# Reading an antibody interface on a TetR family regulator

The starting design is an antibody Fv modelled against a largely helical surface of a TetR family transcriptional regulator from Luteibacter.

Target: MRYEKGHKEQTRQRIVEAAAQRFRADGIDAVGVVSLMGDVGLTQGGFYNHFESKEDLVRESVTVAATCAMERMAAKVTASRGERYRALINAYLSADHRDTPESGCVAAALSAEMARRPVETREAFTDGYGEMVELIASTLPASVRGKRRRTLAMAVFASLVGSLSLSRAVVDDGLSDEILSLGRQSALELVQAG

Starting design: VH: EVQLVESGGGLVKPGGSLRLSCAASGFDFGEYKMHWVRQTPEKRLEWVATIRQYSPRTYFPDSVKGRFTISRDNAKNSLYLQMNSLRAEDTAVYYCARKGFGIEGNKLTMKWVWGQGTTVTVSS VL: DIVMTQTPLSLSVTPGQPASISCKSSQRLVLSKNINLLNWYLQKPGQSPQLLIYYASRRASGVPDRFSGSGSGTDFTLKISRVEAEDVGVYYCMQELQNSFTFGGGTKVEIK

Structure prediction before any mutation:
Amino acid sequence: MRYEKGHKEQTRQRIVEAAAQRFRADGIDAVGVVSLMGDVGLTQGGFYNHFESKEDLVRESVTVAATCAMERMAAKVTASRGERYRALINAYLSADHRDTPESGCVAAALSAEMARRPVETREAFTDGYGEMVELIASTLPASVRGKRRRTLAMAVFASLVGSLSLSRAVVDDGLSDEILSLGRQSALELVQAG
Amino acid sequence: EVQLVESGGGLVKPGGSLRLSCAASGFDFGEYKMHWVRQTPEKRLEWVATIRQYSPRTYFPDSVKGRFTISRDNAKNSLYLQMNSLRAEDTAVYYCARKGFGIEGNKLTMKWVWGQGTTVTVSS
Amino acid sequence: DIVMTQTPLSLSVTPGQPASISCKSSQRLVLSKNINLLNWYLQKPGQSPQLLIYYASRRASGVPDRFSGSGSGTDFTLKISRVEAEDVGVYYCMQELQNSFTFGGGTKVEIK
Repeated sequence: MRYEKGHKEQTRQRIVEAAAQRFRADGIDAVGVVSLMGDVGLTQGGFYNHFESKEDLVRESVTVAATCAMERMAAKVTASRGERYRALINAYLSADHRDTPESGCVAAALSAEMARRPVETREAFTDGYGEMVELIASTLPASVRGKRRRTLAMAVFASLVGSLSLSRAVVDDGLSDEILSLGRQSALELVQAG
Repeated sequence: EVQLVESGGGLVKPGGSLRLSCAASGFDFGEYKMHWVRQTPEKRLEWVATIRQYSPRTYFPDSVKGRFTISRDNAKNSLYLQMNSLRAEDTAVYYCARKGFGIEGNKLTMKWVWGQGTTVTVSS
Repeated sequence: DIVMTQTPLSLSVTPGQPASISCKSSQRLVLSKNINLLNWYLQKPGQSPQLLIYYASRRASGVPDRFSGSGSGTDFTLKISRVEAEDVGVYYCMQELQNSFTFGGGTKVEIK
């Protein structure tokens, strides 16, 4: 059997990537092991070949989701012209990000659920949170100095997460769009106030 | 700029103990995971310890687990490595290190910062 | 622990010629589709290690474009398209999957 080890690892990766998408789209509790394994064409027994528990999968999928979302955001920011913080705010509070939670920010999709998870899962979330704060801080104007770069980035990120989360929750498309628009303006004002 | 300065190395007999320090400056120390990495006389690099920034959970390879303790004092911007039951194979240059991310130019950049190292020699 | 096997142990290269260093891991280092948690470092004589390549293929800040990384899964390669005198030193691969790190045994690069 030439590639049995590599095949098992590739299958495991498929499960983690599917979970990372489903948990952000549907929430952790709504996604059962049976349903998830069906999505990747595997049996429930196949799950326990790779993971001891659903929580192990949740923890790994949070790490994968956070890294991938940060990379995607960074790519959008670097592809844009002009002020980087403006590019970040516009990309984060966009209709595309609102409408594709399965490939988006972990904090906006899952932060409320994280408070009730085990320490190890919250550590994975915290690492991703910190990396996003560093990314935001790197986009701020040079006039923002010292420890203020991080604390402003944290405030901006909280504002972005709140706006995005509310824009997804409201039922009226017009209100949802207004929340995104006002959220972008409010975040810009936070940065520009220094 | 970001600087990490190790100290506390020296000569110690097998079975002895030594405490290393790392003074950090130029960044918000309390917001980063911190690491110890050592380089043996054969020039092999070996990870030694990690400590988280807020929850003081720690991680070690099997080779030092139970013998080494890592700690930090965020008020003093200082990282520590307590090494007990030292063995000849613990002889190395010990570095502290920190990972970060940010956009520079047109791309996301990872940055690892290492100190200059402090030498530990374990011999009779 | 994840074992990193690095070859060759040493290289002696005529200035201006290419060099290639291989790193194999005992486990796949894939975090996601396009992200492999494999880094390359250079330690110049008398210096601390410095990051060259991260995520298998991305150049760190300030690293010349003659350095390139490739590979995925378990097999990775660092290439130097034209070796210069300043490139001498020991090259290491490192994995950072999960909460552990391991390094390859190192490749010493010298100028002929």

The prefixes H: and L: mark the binder's heavy and light chains, and residues without a prefix belong to the target. Numbering runs sequentially along each chain.

H:Lys33, H:Arg52 and H:Arg57 form salt bridges with an acidic stretch made of Glu120, Glu123 and Asp127, while H:Asp28 and H:Glu31 meet the basic Lys147 and Arg150. The third heavy-chain loop lays nonpolar side chains against Met70, Ala74 and Leu135. The light chain reaches from Lys5 to Glu17 and also touches Val64, Thr67 and Glu71.

All structures and binding outcomes here are computational estimates, and none has been measured. Each step makes one or two replacements in the working design, the best so far, and is compared with it.

## Step 1: H:Glu31

Q: Should tyrosine in place of H:Glu31 be avoided?

A: No, it boosts predicted binding. Glutamate forms a salt bridge with Arg150. Tyrosine gives that up but still lies against Arg150, adds contact with Gly130, Val133 and Glu134, and hydrogen-bonds to the Gly130 backbone. This broader fit may give it the edge over glutamate, even though H:Arg52 loses its salt bridge to Glu123. H:Tyr31 enters the working design.

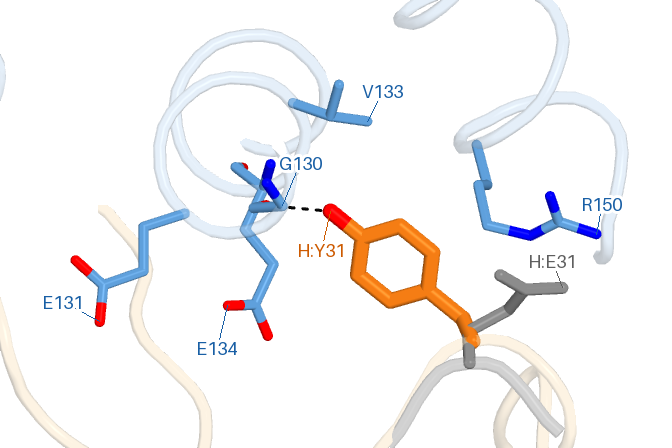
Tyrosine (orange) in place of H:Glu31 (gray), with target residues in blue, including Gly130, Val133, Glu134 and Arg150. The close-ups each come from a single predicted structure, whose polar contacts are dashed; only those that persist from model to model count as bonds in the text.

## Step 2: H:Asp28 and H:Tyr31

Q: Does the variant with alanine in place of H:Asp28 and isoleucine in place of H:Tyr31 hold the target more tightly?

A: Seemingly not; its predicted grip loosens greatly, and it cannot be placed reliably on the target. The pair removes both the aspartate's salt bridge to Arg150 and the tyrosine's hydrogen bond to Gly130, and either loss could matter. The working design stays as it is.

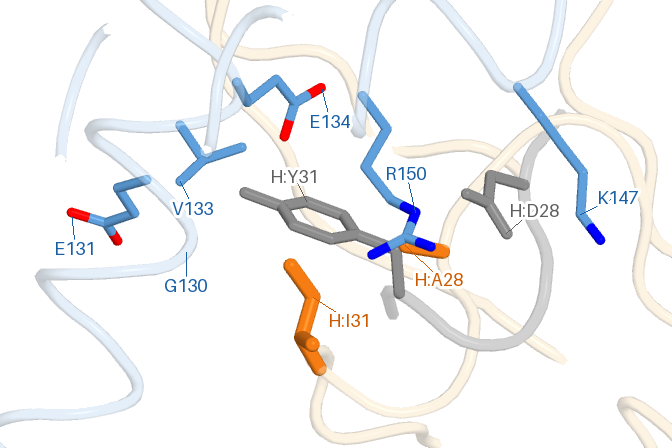
Alanine in place of H:Asp28 and isoleucine in place of H:Tyr31, with Gly130, Glu134, Lys147 and Arg150.

## Step 3: H:Arg57 and H:Ile103

Q: Would lysine in place of H:Arg57, with asparagine in place of H:Ile103, count as affinity-maturing?

A: No, the pair erodes predicted affinity. Lysine keeps the salt bridge to Glu123 but loses contact with Val119. Isoleucine rests against Val77, Thr78, Arg84 and Leu135, its backbone hydrogen-bonded to Ser138, whereas asparagine only grazes Arg149 and the loop's other contacts shift. A polar amide may suit this partly nonpolar patch poorly, though neither replacement is tested alone. Neither is kept.

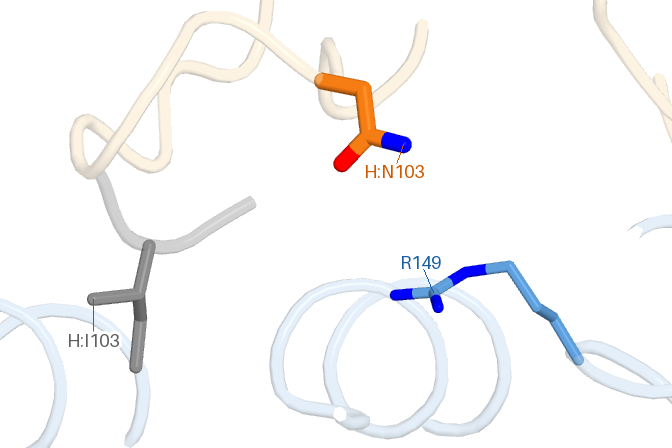
Asparagine in place of H:Ile103, with Arg149, the old binder overlaid on the new pose.

## Step 4: H:Tyr59

Q: Does asparagine in place of H:Tyr59 cost us anything in binding?

A: No cost; predicted binding holds. Tyrosine hydrogen-bonds to Glu123, while the shorter asparagine makes no lasting contact. That bond seems dispensable, perhaps because H:Arg57 also engages Glu123. With nothing gained, tyrosine stays.

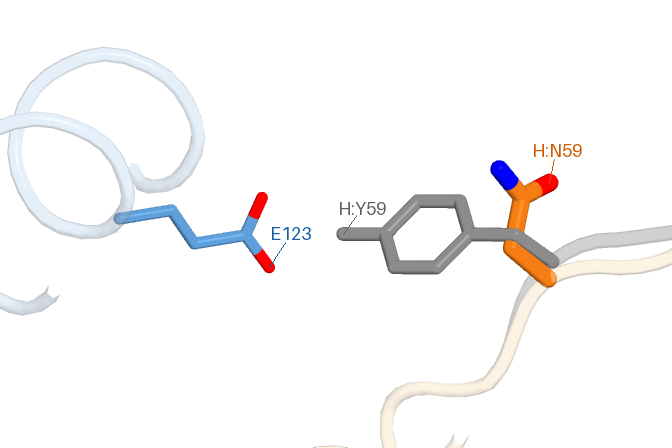
Asparagine in place of H:Tyr59, with Glu123.

## Step 5: H:Phe101 and L:Arg58

Q: Should isoleucine in place of H:Phe101, with leucine in place of L:Arg58, be avoided?

A: Not necessarily; the pair is predicted to be neutral. Isoleucine touches Met70 and Glu131 as phenylalanine does, and trades a backbone hydrogen bond to Glu134 for packing against it. Leucine loses the salt bridge to Glu71, but L:Tyr55 now leans on that residue. Gains and losses may cancel, and the working design is unchanged.

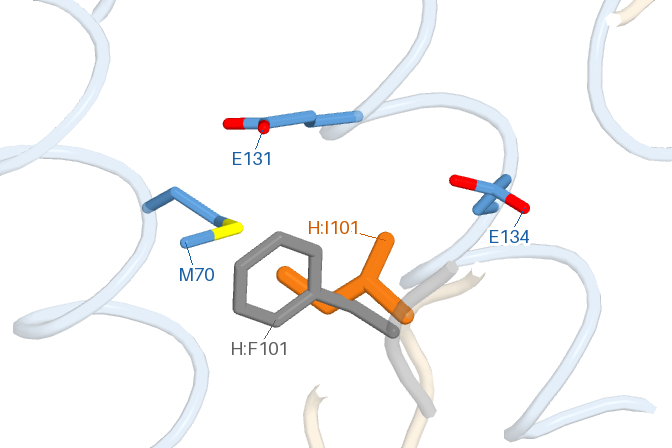
Isoleucine in place of H:Phe101, with Met70, Glu131 and Glu134.

## Step 6: H:Tyr31 and H:Tyr32

Q: Does the binder hold on more tightly with arginine in place of H:Tyr31 and isoleucine in place of H:Tyr32?

A: Seemingly not; its modelled grip is far looser. Arginine gives up tyrosine's contacts with Gly130, Val133 and Glu134 and brings a positive charge close to Arg150. Isoleucine only brushes Glu134, losing the hydrogen bond that H:Tyr32 makes. Repulsion and lost contacts may both contribute, and both tyrosines stay.

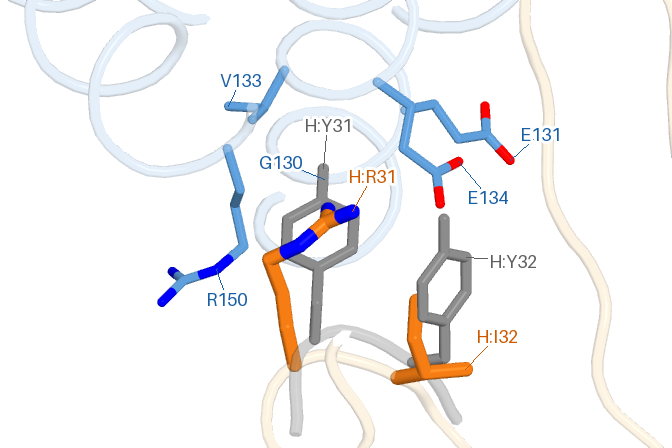
Arginine in place of H:Tyr31 and isoleucine in place of H:Tyr32, with Gly130, Val133, Glu134 and Arg150.

## Step 7: H:Tyr31

Q: Would aspartate in place of H:Tyr31 be considered an affinity-maturing change?

A: No, predicted affinity stays flat. Aspartate exchanges the ring's broad contact for a salt bridge to Arg150. H:Arg52 gains a salt bridge and a hydrogen bond with Glu123, H:Tyr54 meets Thr126, and H:Tyr59 lets go of Glu123. The contacts do not settle why aspartate matches tyrosine when the similar glutamate falls short. The working design keeps tyrosine.

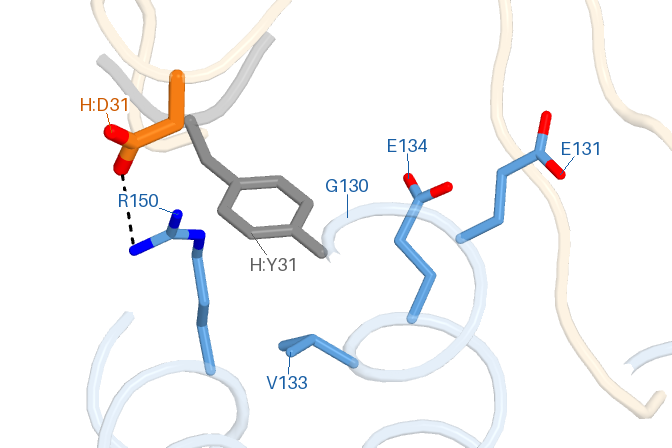
Aspartate in place of H:Tyr31, with Gly130, Val133, Glu134 and Arg150.

## Step 8: H:Ile103 and L:Leu31

Q: Does histidine in place of H:Ile103, with phenylalanine in place of L:Leu31, cost us any binding?

A: Yes, much of the predicted binding is lost, and no dependable pose emerges. Histidine is more polar than the isoleucine lying against Val77 and Leu135, and phenylalanine is bulkier than the leucine lying against Val64 and Thr67. Either could spoil the fit. Neither is carried forward.

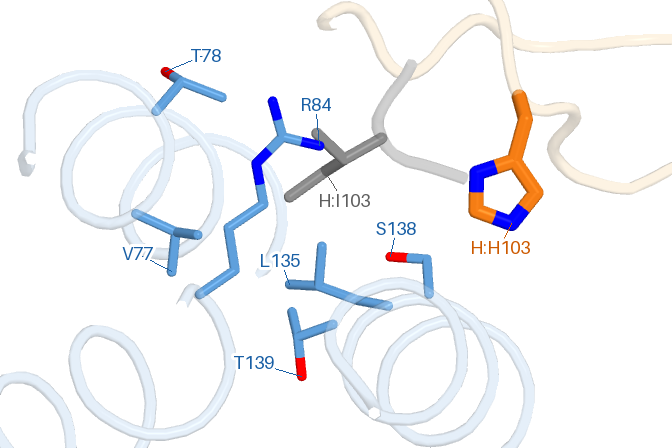
Histidine in place of H:Ile103, overlaid on the earlier design's pose, with Val77, Thr78, Arg84, Leu135 and Ser138.

## Step 9: H:Gly102

Q: Should glutamine in place of H:Gly102 be avoided?

A: Not necessarily; its computed effect is neutral. Both residues only skim Ser138, so the added side chain appears to be tolerated without finding a partner. Glycine stays.

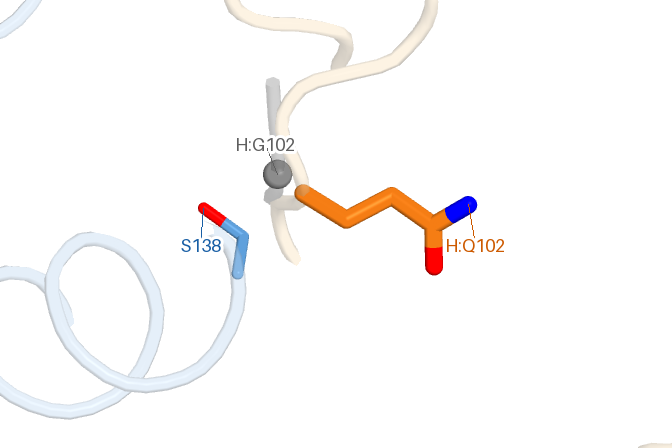
Glutamine in place of H:Gly102, with Ser138.

## Step 10: H:Arg57 and H:Leu108

Q: Does the variant with asparagine in place of H:Arg57 and glutamate in place of H:Leu108 grip more tightly?

A: Seemingly not; its predicted hold weakens sharply, and its position on the target is uncertain. Asparagine cannot reproduce arginine's salt bridge to Glu123, and glutamate puts a charge where leucine touches Ala74. Both make the binder more negative against an acid-rich surface, which may explain the drop. Both are set aside.

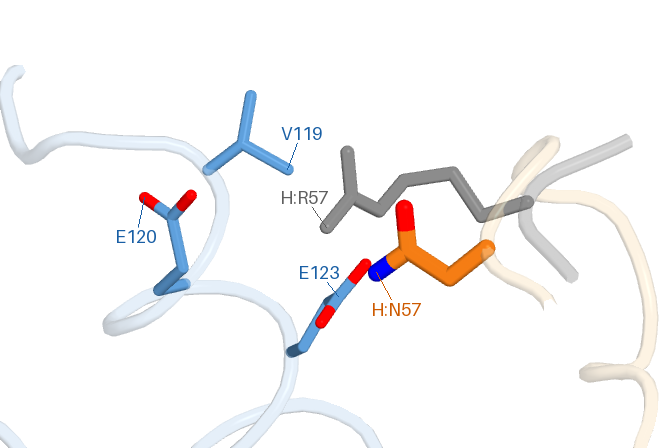
Asparagine in place of H:Arg57, overlaid on the earlier design's pose, with Val119, Glu120 and Glu123.

## Step 11: H:Asp28

Q: Would tyrosine in place of H:Asp28 mature affinity?

A: No, it erodes computed affinity. Tyrosine hydrogen-bonds to the backbones of Gly146 and Lys147, and H:Arg52 and H:Arg57 each gain a salt bridge. However, the aspartate's salt bridge to Arg150 disappears. A negative charge beside Lys147 and Arg150 may be worth more than the added contacts. Aspartate stays.

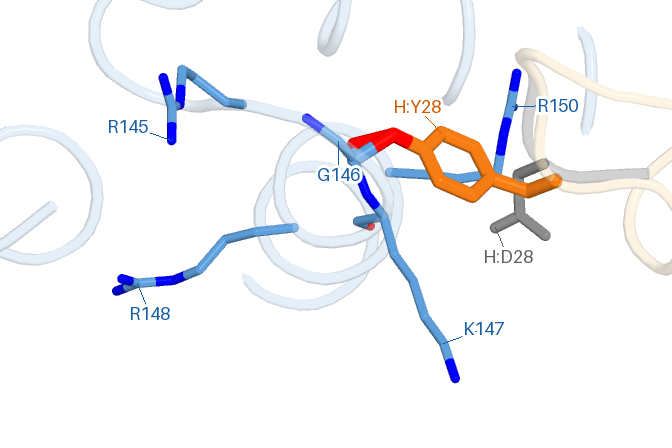
Tyrosine in place of H:Asp28, with Gly146, Lys147 and Arg150.

## Step 12: H:Tyr31 and H:Leu108

Q: Does aspartate in place of H:Tyr31, with phenylalanine in place of H:Leu108, cost us anything?

A: No, the design gains predicted binding. Aspartate again trades the ring's contacts for a salt bridge to Arg150. Where leucine touches only Ala74, phenylalanine spans Met70, Ala74 and Leu135. Elsewhere, H:Arg52 gains bonds to Glu123 and H:Gln53 to Asp127, while H:Asp28 leaves Lys147, H:Tyr59 leaves Glu123 and H:Ile103 leaves Val77.

Since aspartate alone is neutral in step 7, the gain probably comes from phenylalanine covering more nonpolar surface, at least in this combination. Both replacements enter the working design.

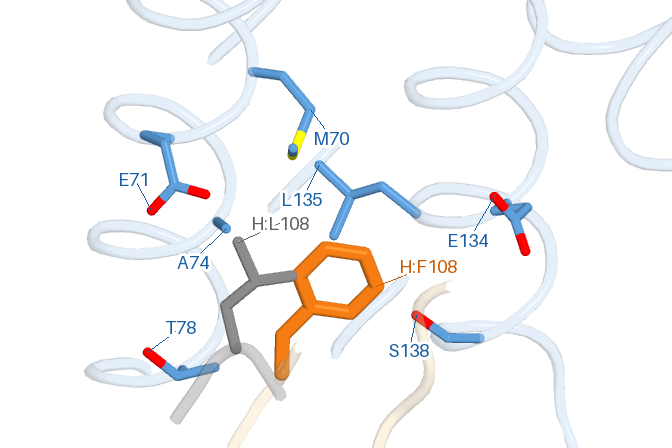
Phenylalanine in place of H:Leu108, with Met70, Ala74 and Leu135.

## Step 13: L:Ser32

Q: Should alanine in place of L:Ser32 be avoided?

A: Not necessarily; it is neutral in the prediction. Serine and alanine both make only glancing contact with Gln13, Glu17, Val64 and Cys68, so the hydroxyl seems to contribute little. Serine stays.

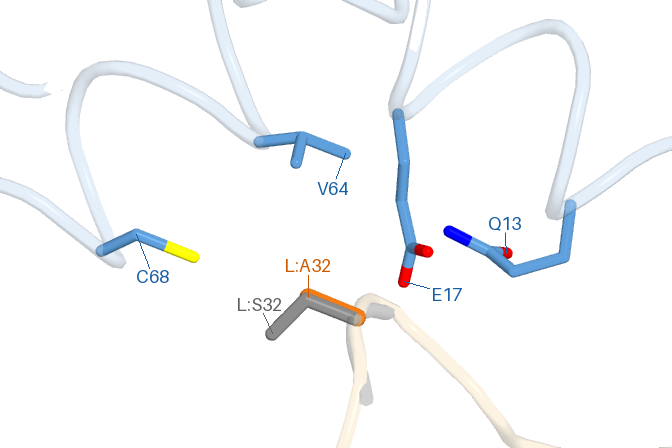
Alanine in place of L:Ser32, with Gln13, Glu17, Val64 and Cys68.

## Step 14: H:Gln53

Q: Does arginine in place of H:Gln53 tighten the hold on the target?

A: Seemingly not; the modelled grip loosens greatly. Glutamine's hydrogen bond to Asp127 becomes a salt bridge, which by itself does not explain the loss. H:Lys33 and H:Arg52 already pair with Asp127, so a third positive side chain may crowd or repel them. Glutamine stays.

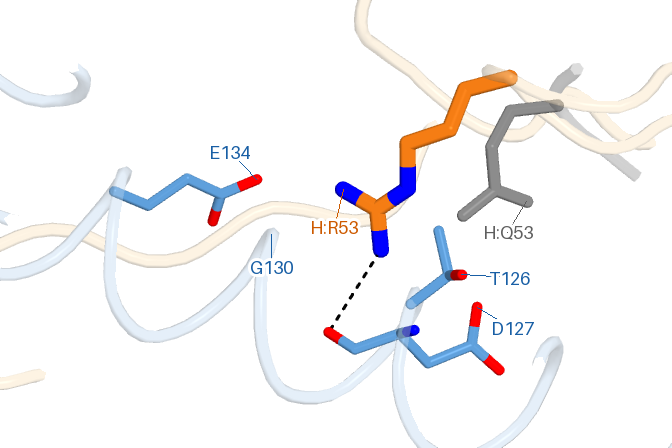
Arginine in place of H:Gln53, with Thr126, Asp127, Gly130 and Glu134.

## Step 15: H:Gln53 and H:Phe108

Q: Would arginine in place of H:Gln53, with leucine in place of H:Phe108, be considered affinity-maturing?

A: No, predicted affinity falls steeply, and the variant has no trustworthy pose. It gives up both the glutamine at Asp127 and the ring across Met70, Ala74 and Leu135. Arginine alone gives a large drop in step 14, so leucine's share is unclear. Neither replacement is kept.

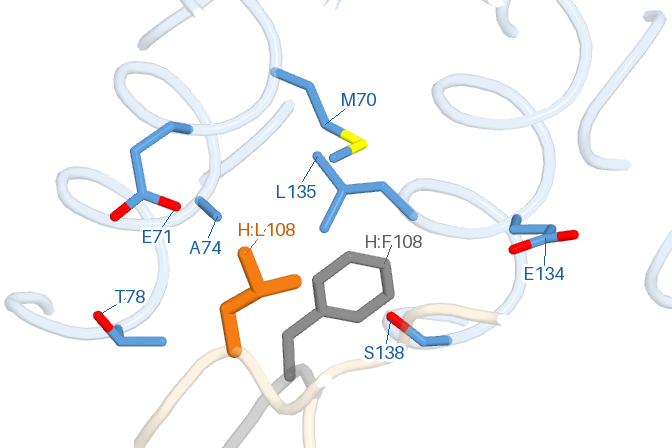
Leucine in place of H:Phe108, with Met70, Ala74 and Leu135.

## Step 16: H:Arg52 and H:Gln53

Q: Is there a cost to alanine in place of H:Arg52 together with arginine in place of H:Gln53?

A: Yes, predicted binding drops. Alanine still touches Glu123 but loses the hydrogen bond to its backbone and the salt bridges to Glu123 and Asp127. The new arginine pairs with Asp127, H:Arg57 reaches Val119, and H:Tyr59 bonds to Glu123. The drop is smaller than in step 14, consistent with some relief of charge crowding. The working design is unchanged.

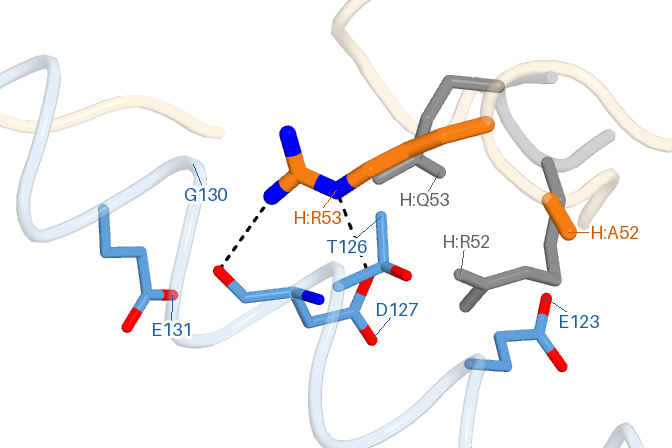
Alanine in place of H:Arg52 and arginine in place of H:Gln53, with Glu123, Thr126 and Asp127.

## The final design

The best design overall comes from step 12. It differs from the start by aspartate in place of H:Glu31 and phenylalanine in place of H:Leu108. It is predicted to bind better than the start, and its interface is modelled with confidence.

Final design: VH: EVQLVESGGGLVKPGGSLRLSCAASGFDFGDYKMHWVRQTPEKRLEWVATIRQYSPRTYFPDSVKGRFTISRDNAKNSLYLQMNSLRAEDTAVYYCARKGFGIEGNKFTMKWVWGQGTTVTVSS VL: DIVMTQTPLSLSVTPGQPASISCKSSQRLVLSKNINLLNWYLQKPGQSPQLLIYYASRRASGVPDRFSGSGSGTDFTLKISRVEAEDVGVYYCMQELQNSFTFGGGTKVEIK

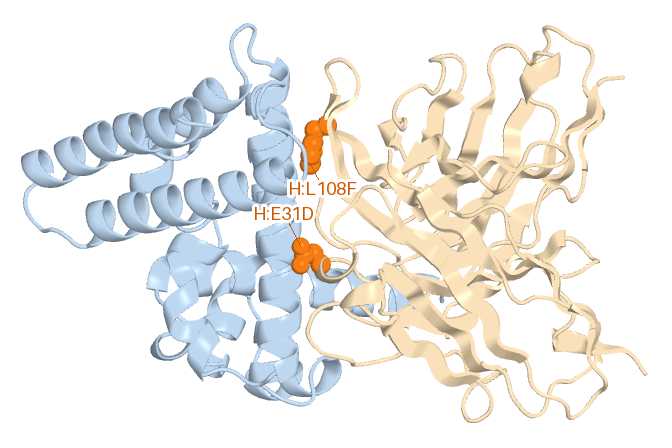
The whole final complex, with the target pale blue, the binder pale orange and the side chains that differ from the start as orange spheres.

## What this target wants from a binder

The predictions favor nonpolar side chains in the third heavy-chain loop, especially phenylalanine at H:108 across Met70, Ala74 and Leu135. They also support keeping H:Ile103 and avoiding polar residues at either position, though that evidence comes from paired replacements.

Near Arg150, they favor aspartate at H:28 and aspartate or tyrosine at H:31, with H:Tyr32 bonded to Glu134. A positive charge at H:31 looks risky. Along Glu120, Glu123 and Asp127, they favor the existing H:Lys33, H:Arg52 and H:Arg57 with a neutral glutamine at H:53, where every variant carrying arginine fares worse.

The light chain adds contacts, such as L:Leu31 against Val64 and Thr67, whose individual worth is mostly untested. H:59, H:101, H:102, L:32 and L:58 tolerate the replacements tried without predicted gain. Across this surface, an extra hydrogen bond or salt bridge does not ensure better predicted binding, so weigh each against the charges already around it.